# Minibinder design against a luciferase domain-containing protein from Chloroflexota

Target sequence: MSVLNAQNQITAAVLSWEGASAVPHRFGGTEYRLGQRELGHIHGDHLVDIPFPSKVRAEIVAAGEAAPHHILPESGWVSFYLREASDIPRAIALLERSYHIALQQRRRRSSAESGS

Starting binder sequence: MSEEEDEEEGVRILKKIIKEVVEEVRKVTKDPKEQEKLAKKIMRKKAKKYRKRFNISPSDFSDAFFYVLDKLKKQ

The predicted pose of the binder on its target:
């Protein structure tokens, strides 16, 4: 099951975020990054894998917004399947959450050095 | 030690896993739906075994899994 042109639309949205990039991966797929930190990973037009802190992942899974990672369900990653067109903005929202968490962690690291 | 050497070892392990999963699945069934189900089961087992030992990310195992499915479709 997949959604036509989902990868292109999702990639365009990610690339509109300051500092975000998209890199082709060795065995297929596209990796989204903020610097060297992975924001998520898309596989064709049918699946997005996204890392989250464990508490956030638990909230997302409990809310039914995504599933545990399809290969490593005990990891901090979720898997989001693209089955219909309305899933595109849902995938973008999950990736944007990963992006803002990455930005917050970057800011906290900088503040911790100066303020403790 | 070096990130370049670790990444090359991870790639070698993923290629080995892909080959093993394809071979194991083909020995058991030719039905495409059963092949996908079995490939996922085997991949999950191998991913648990190799993830931390070789610092391979969940996204790499996802890519490997879809590569396995593509190879199974051709035979």

All structures and outcomes here were computed, not measured by experiment.

## Arginine 44 to methionine, phenylalanine 66 to tyrosine

In the starting template, binder Arg44 hydrogen-bonded to the target's His70 backbone and touched Ile71, while binder Phe66 lay against target His43, His46, Leu47 and His70. With both replacements introduced, predicted binding was greatly weakened. No reliable pose emerged, leaving the cause unresolved.

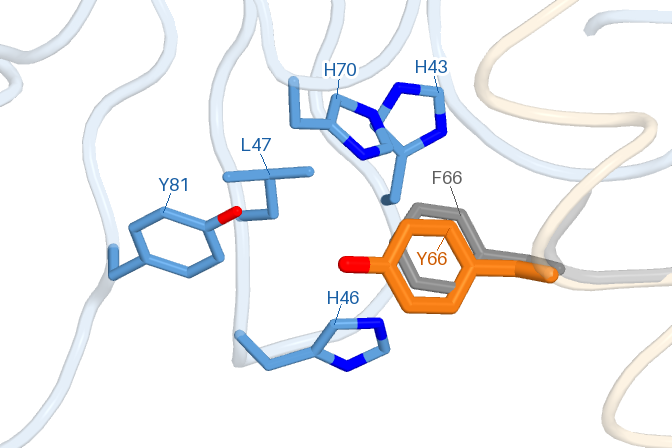
Phenylalanine 66 (gray) to tyrosine (orange), overlaid on the template's pose, near target His43, His46, Leu47 and His70 (blue). Here and below, any dashes link polar atoms that lie close in one sampled model; the text counts only contacts that most of the models share.

## Leucine 14 to glutamate, aspartate 63 to lysine

Both original residues touched target Phe27, and binder Asp63 hydrogen-bonded to target His25, His41 and His43. With these replacements, contact was expected to weaken. Lys63 made none of those bonds, and helix 1 lost its packing against target Arg26 and Phe27, suggesting that one or both new charges fitted poorly.

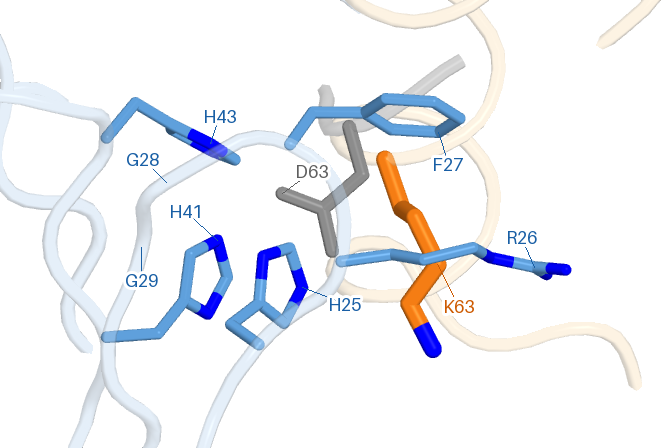
Aspartate 63 to lysine, near target His25, Phe27, His41 and His43.

## Lysine 40 to histidine, aspartate 60 to arginine

Binder Lys40 grazed target His70, Ile71 and Tyr81; binder Asp60 hydrogen-bonded to target His25. Predicted recognition was better, and this candidate became the template. His40 hydrogen-bonded to target His70, including its backbone, perhaps anchoring that loop, while Arg60 rested against target His25.

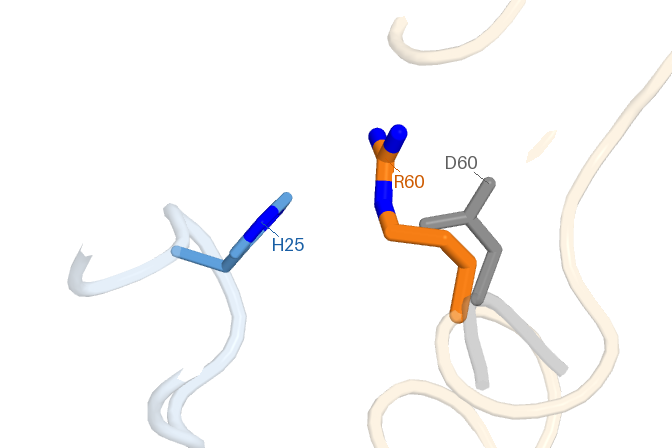
Aspartate 60 to arginine, beside target His25.

## Leucine 14 to methionine, serine 62 to lysine

Binder Leu14 touched target Phe27, and Ser62 hydrogen-bonded to target Asp49 and His70. Predicted affinity was severely compromised. The binder could not be placed confidently; lysine may have been too long for the serine's polar niche.

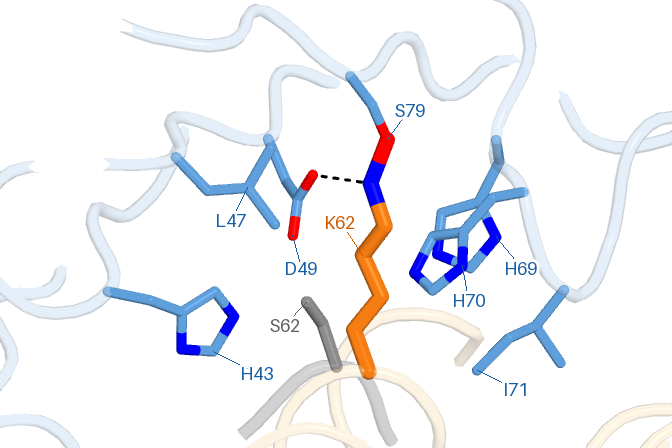
Serine 62 to lysine, near target Asp49, His69 and His70.

## Lysine 15 to glutamate, arginine 44 to glutamine

Binder Lys15 touched target Phe27 near the likewise positive Arg26; binder Arg44 touched target Ile71. When both replacements were introduced, predicted binding improved, and they joined the template. Glu15 formed a salt bridge with target Arg26, plausibly turning repulsion into attraction, and Gln44 hydrogen-bonded to the target's His70 backbone. Either could have helped.

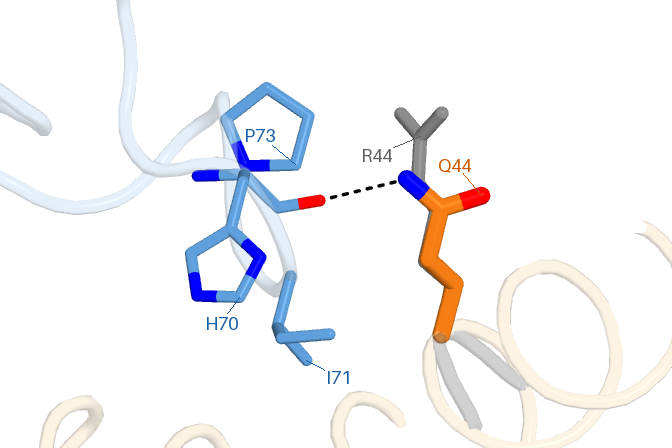
Arginine 44 to glutamine, near target His70 and Ile71.

## Valine 11 to isoleucine, isoleucine 13 to valine, valine 28 to threonine

Of these binder residues, only Val11 steadily touched the target, at Arg26 and Phe27. Contact was expected to persist essentially unchanged, and the template stood. Ile11 kept the same partners and the others stayed off the interface, probably explaining the tolerance.

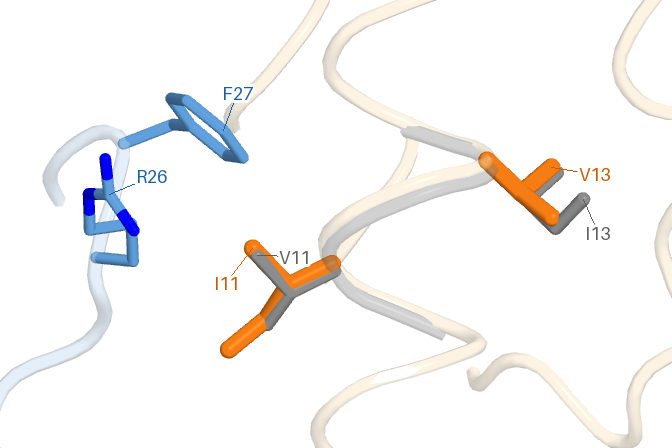
Valine 11 to isoleucine and isoleucine 13 to valine, with target Arg26 and Phe27.

## Glutamine 44 to tyrosine, arginine 60 to threonine, phenylalanine 66 to threonine

Binder Gln44 held target His70 and Ile71, Arg60 bonded to target His25 and Glu31 near Arg33, and binder Phe66 covered the target's Leu47 patch. Predicted recognition was far poorer. No dependable pose resulted, possibly because several anchors changed together.

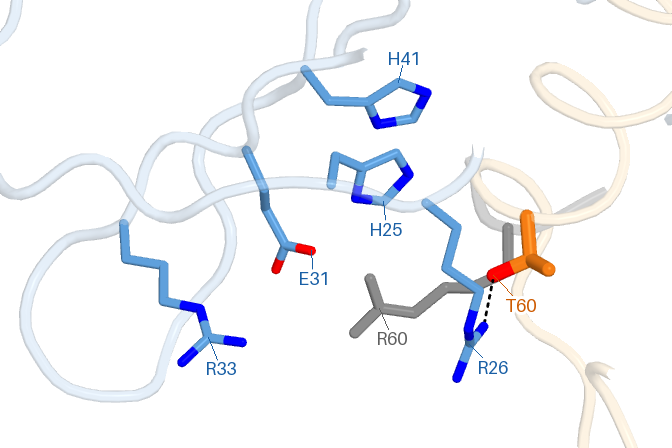
Arginine 60 to threonine, near target His25, Glu31 and Arg33.

## Lysine 48 to leucine, phenylalanine 66 to tyrosine

Binder Lys48 brushed target Leu72, while Phe66 met target Leu47 and the surrounding histidines. Predicted affinity was compromised. Leu48 settled against target Leu72, but Tyr66 lost target His70, hinting that the added hydroxyl was unwelcome.

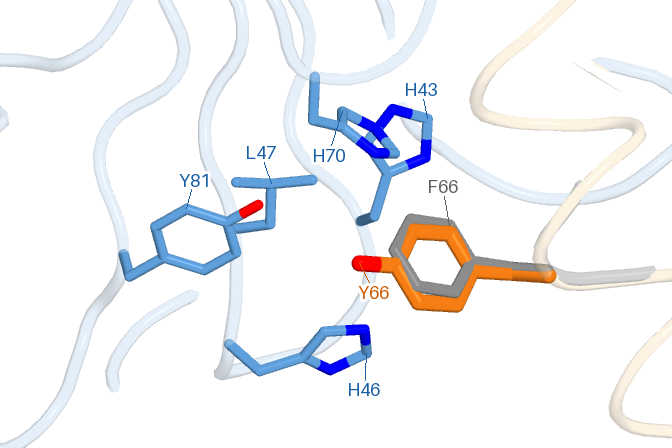
Phenylalanine 66 to tyrosine, near target His43, His46, Leu47 and His70.

## Phenylalanine 61 to glutamate, aspartate 63 to serine

Binder Phe61 touched target Leu72, and Asp63 hydrogen-bonded to target His41 and His43. These replacements sharply weakened predicted binding. The pose was uncertain; a charge beside leucine and the loss of a carboxylate facing histidines were both plausible causes.

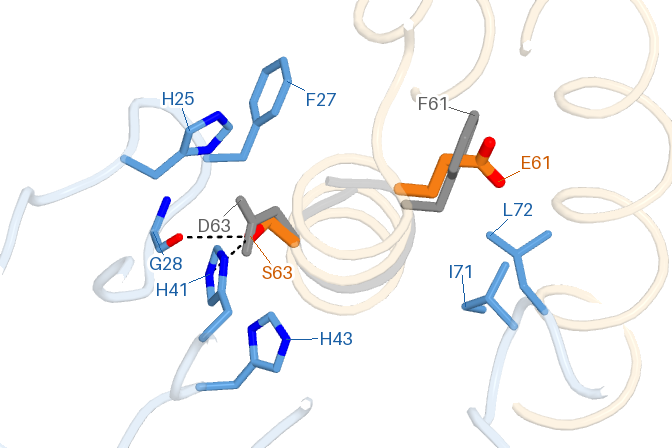
Aspartate 63 to serine and phenylalanine 61 to glutamate, with target His41, His43 and Leu72.

## Glutamine 44 to valine, serine 57 to methionine, proline 58 to asparagine

Binder Gln44 and Ser57 hydrogen-bonded to the target's His70 backbone and Glu38, respectively; binder Pro58 nestled against target His69, Leu72 and Trp77. Contact was expected to weaken greatly. No trustworthy complex emerged, though losing the rigid proline at the start of helix 3 may have contributed.

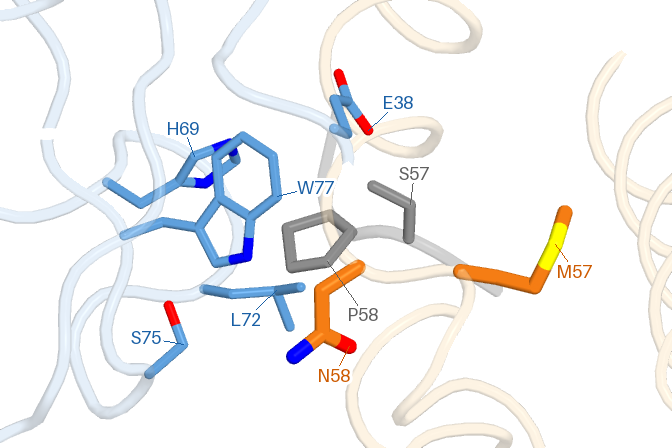
Proline 58 to asparagine and serine 57 to methionine, with target Glu38, His69, Leu72 and Trp77.

## Valine 11 to isoleucine, lysine 37 to glutamate

Binder Val11 touched target Arg26 and Phe27; binder Lys37 had no consistent partner. Predicted recognition was intact, and neither replacement was kept. Ile11 preserved those contacts, and the charge reversal apparently lay too far from the target to matter.

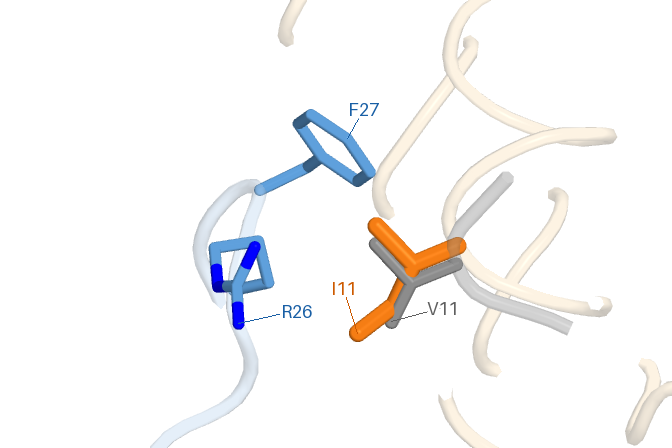
Valine 11 to isoleucine, beside target Arg26 and Phe27.

## Methionine 43 to phenylalanine, serine 59 to asparagine

Binder Met43 touched target Ile71, and Ser59 hydrogen-bonded to target Glu38 and His41. Predicted affinity was severely compromised. Phe43 kept its partner, but binder Asn59, Ala47 and Ser62 lost their links to target Glu38, Leu72 and His69, respectively. The added bulk may have disturbed a close fit.

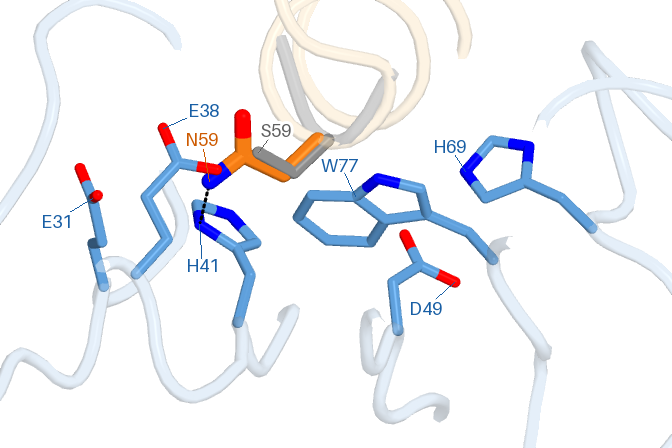
Serine 59 to asparagine, near target Glu38, His41 and Trp77.

## Phenylalanine 61 to tyrosine, serine 62 to alanine

Binder Phe61 touched target Leu72, while Ser62 hydrogen-bonded to target Asp49, His69 and His70. With both replaced, predicted binding was greatly weakened. No reliable pose was found, but alanine lacks the hydroxyl behind that network, making it a likely contributor.

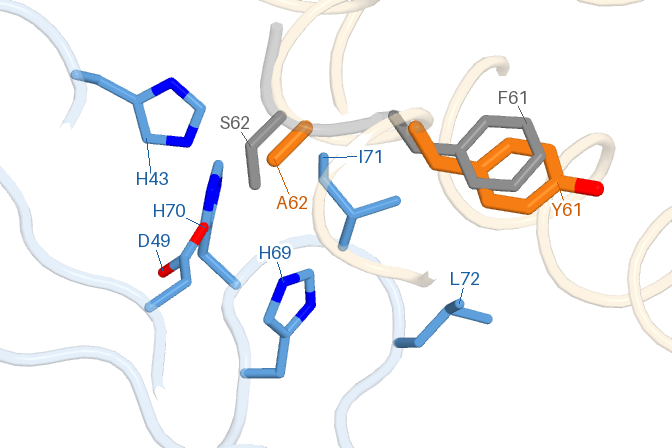
Serine 62 to alanine and phenylalanine 61 to tyrosine, with target Asp49, His69, His70 and Leu72.

## Arginine 51 to phenylalanine, phenylalanine 61 to tyrosine, phenylalanine 66 to aspartate

Binder Arg51 and Phe61 touched target Leu72; binder Phe66 covered the target's Leu47 patch. Contact was expected to weaken sharply. Both new rings still met target Leu72, whereas Asp66 offered only a hydrogen bond to target His43, probably a poor exchange for broad packing.

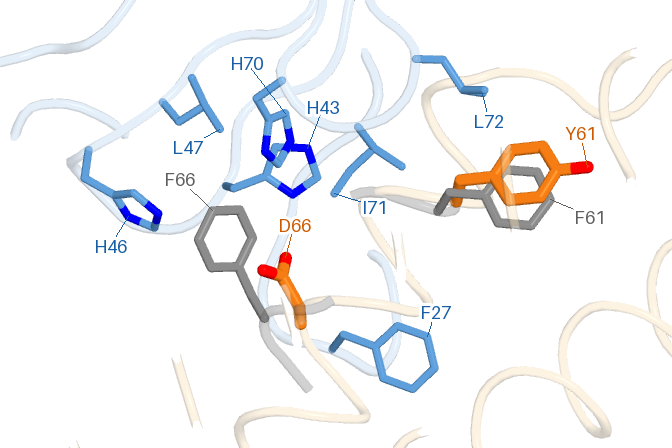
Phenylalanine 66 to aspartate and phenylalanine 61 to tyrosine, with target His43, Leu47 and Leu72.

## Glutamate 7 to glutamine, isoleucine 18 to alanine

Binder Glu7 skimmed target His25, and Ile18 leaned on target Phe27. Predicted recognition was poorer. Neither new residue held a steady contact, and binder Val11 also lost target Phe27, suggesting that alanine left this ring insufficiently covered.

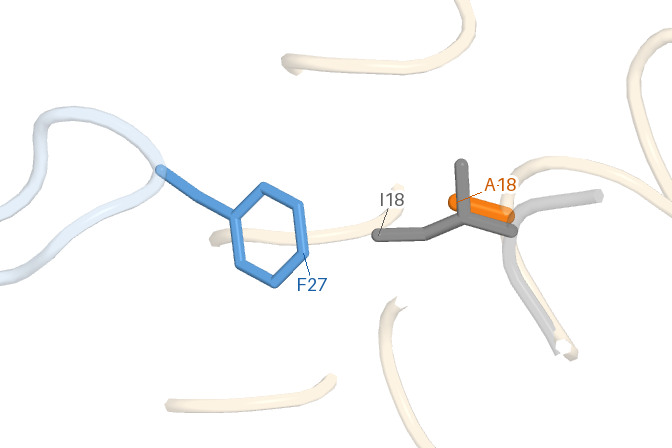
Isoleucine 18 to alanine, beside target Phe27.

## Valine 11 to isoleucine, phenylalanine 66 to asparagine

Binder Val11 touched target Arg26 and Phe27; binder Phe66 spanned the target's Leu47 patch. Predicted affinity was severely compromised. Asn66 merely hydrogen-bonded to target His43. Since Ile11 kept its contacts and had been tolerated before, the missing ring was the likely cause.

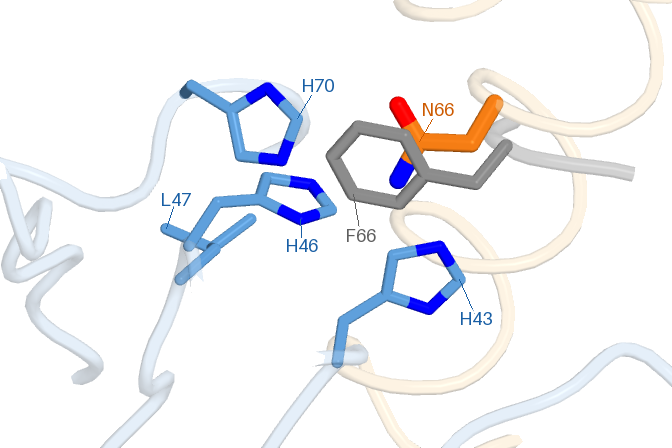
Phenylalanine 66 to asparagine, near target His43, His46, Leu47 and His70.

## Serine 57 to arginine, phenylalanine 66 to tyrosine

Binder Ser57, in a loop, hydrogen-bonded to target Glu38, while Phe66 occupied the target's Leu47 patch. These replacements weakened predicted binding. Arg57 formed salt bridges with target Glu31 and Glu38, and binder Tyr66 retained the ring's partners, so the contacts did not readily explain the decline.

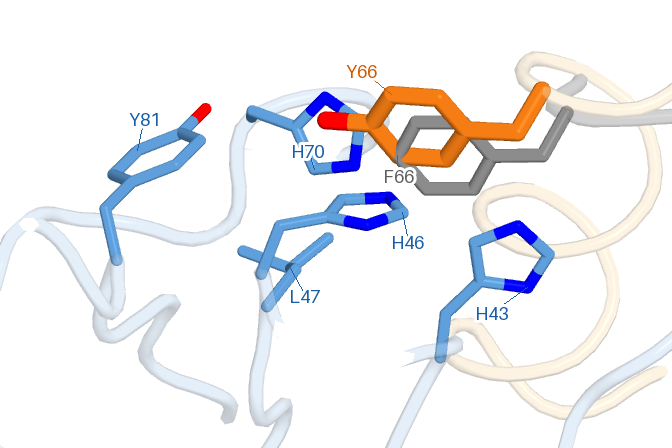
Phenylalanine 66 to tyrosine, with target His43, His46, Leu47 and His70.

## Glutamate 7 to glutamine, phenylalanine 65 to isoleucine

Binder Glu7 scarcely reached target His25, whereas Phe65 lay against target His70 and Ile71. Contact was expected to weaken greatly. The binder's placement was uncertain; branched isoleucine may have been unable to stand in for a flat ring.

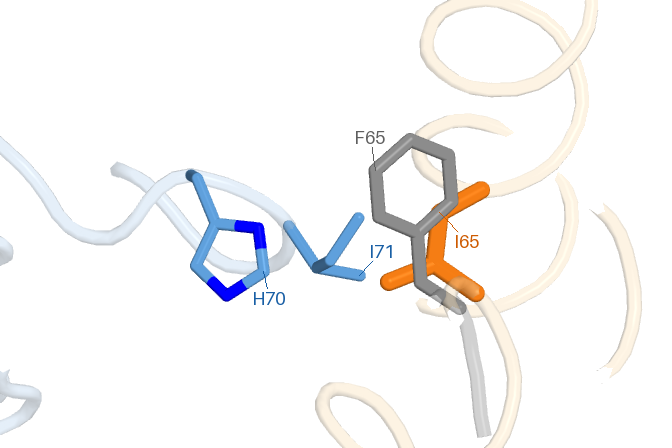
Phenylalanine 65 to isoleucine, beside target His70 and Ile71.

## Arginine 51 to histidine, serine 57 to alanine, tyrosine 67 to phenylalanine

Binder Arg51 touched target Leu72, Ser57 hydrogen-bonded to target Glu38, and Tyr67 touched target Phe27. Predicted recognition was better, and all three replacements were kept. His51 and Phe67 retained those partners, Ala57 only grazed target Glu38 and Trp77, and binder Phe61 gained target Ile71. Closer nonpolar packing may have outweighed the lost bond, though no replacement was tested alone.

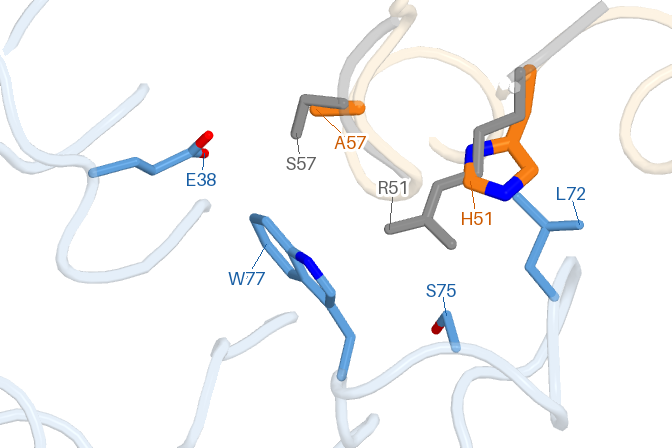
Arginine 51 to histidine and serine 57 to alanine, with target Glu38, Leu72 and Trp77.

## The resulting design and what the predictions favored

That last candidate was the best overall, with far better predicted binding than the start. It carried the new residues Glu15, His40, Gln44, His51, Ala57, Arg60 and Phe67.

Final binder sequence: MSEEEDEEEGVRILEKIIKEVVEEVRKVTKDPKEQEKLAHKIMQKKAKKYHKRFNIAPSRFSDAFFFVLDKLKKQ

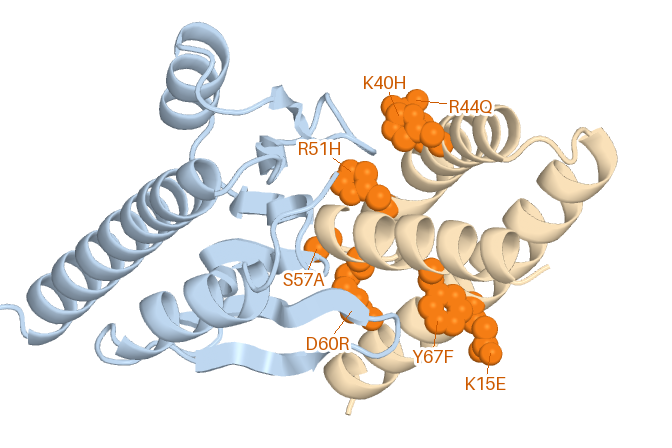
The final complex, with the target pale blue, the binder pale orange and side chains differing from the start as orange spheres.

The predictions favored an interface centered on binder helix 3. Small polar Ser59, Ser62 and Asp63 bonded to the target's histidines, Glu38 and Asp49. Binder Phe66 covered the target's Leu47 patch, while binder Pro58, Phe61 and Phe65 packed along target His69 to Leu72. From helix 2, the predictions favored hydrogen-bonding His40 and Gln44 facing the target's His70 backbone. Target Phe27 was best served by hydrophobic binder residues at 11, 14, 18 and 67, with an acid at 15 near target Arg26.

They disfavored candidates that enlarged binder Ser59 or Ser62, removed the Ser62 hydroxyl or Asp63 carboxylate, stripped away hydrophobic packing, or put a polar residue, even tyrosine, at 66. Because replacements always came in groups, these preferences for individual positions remained inferences.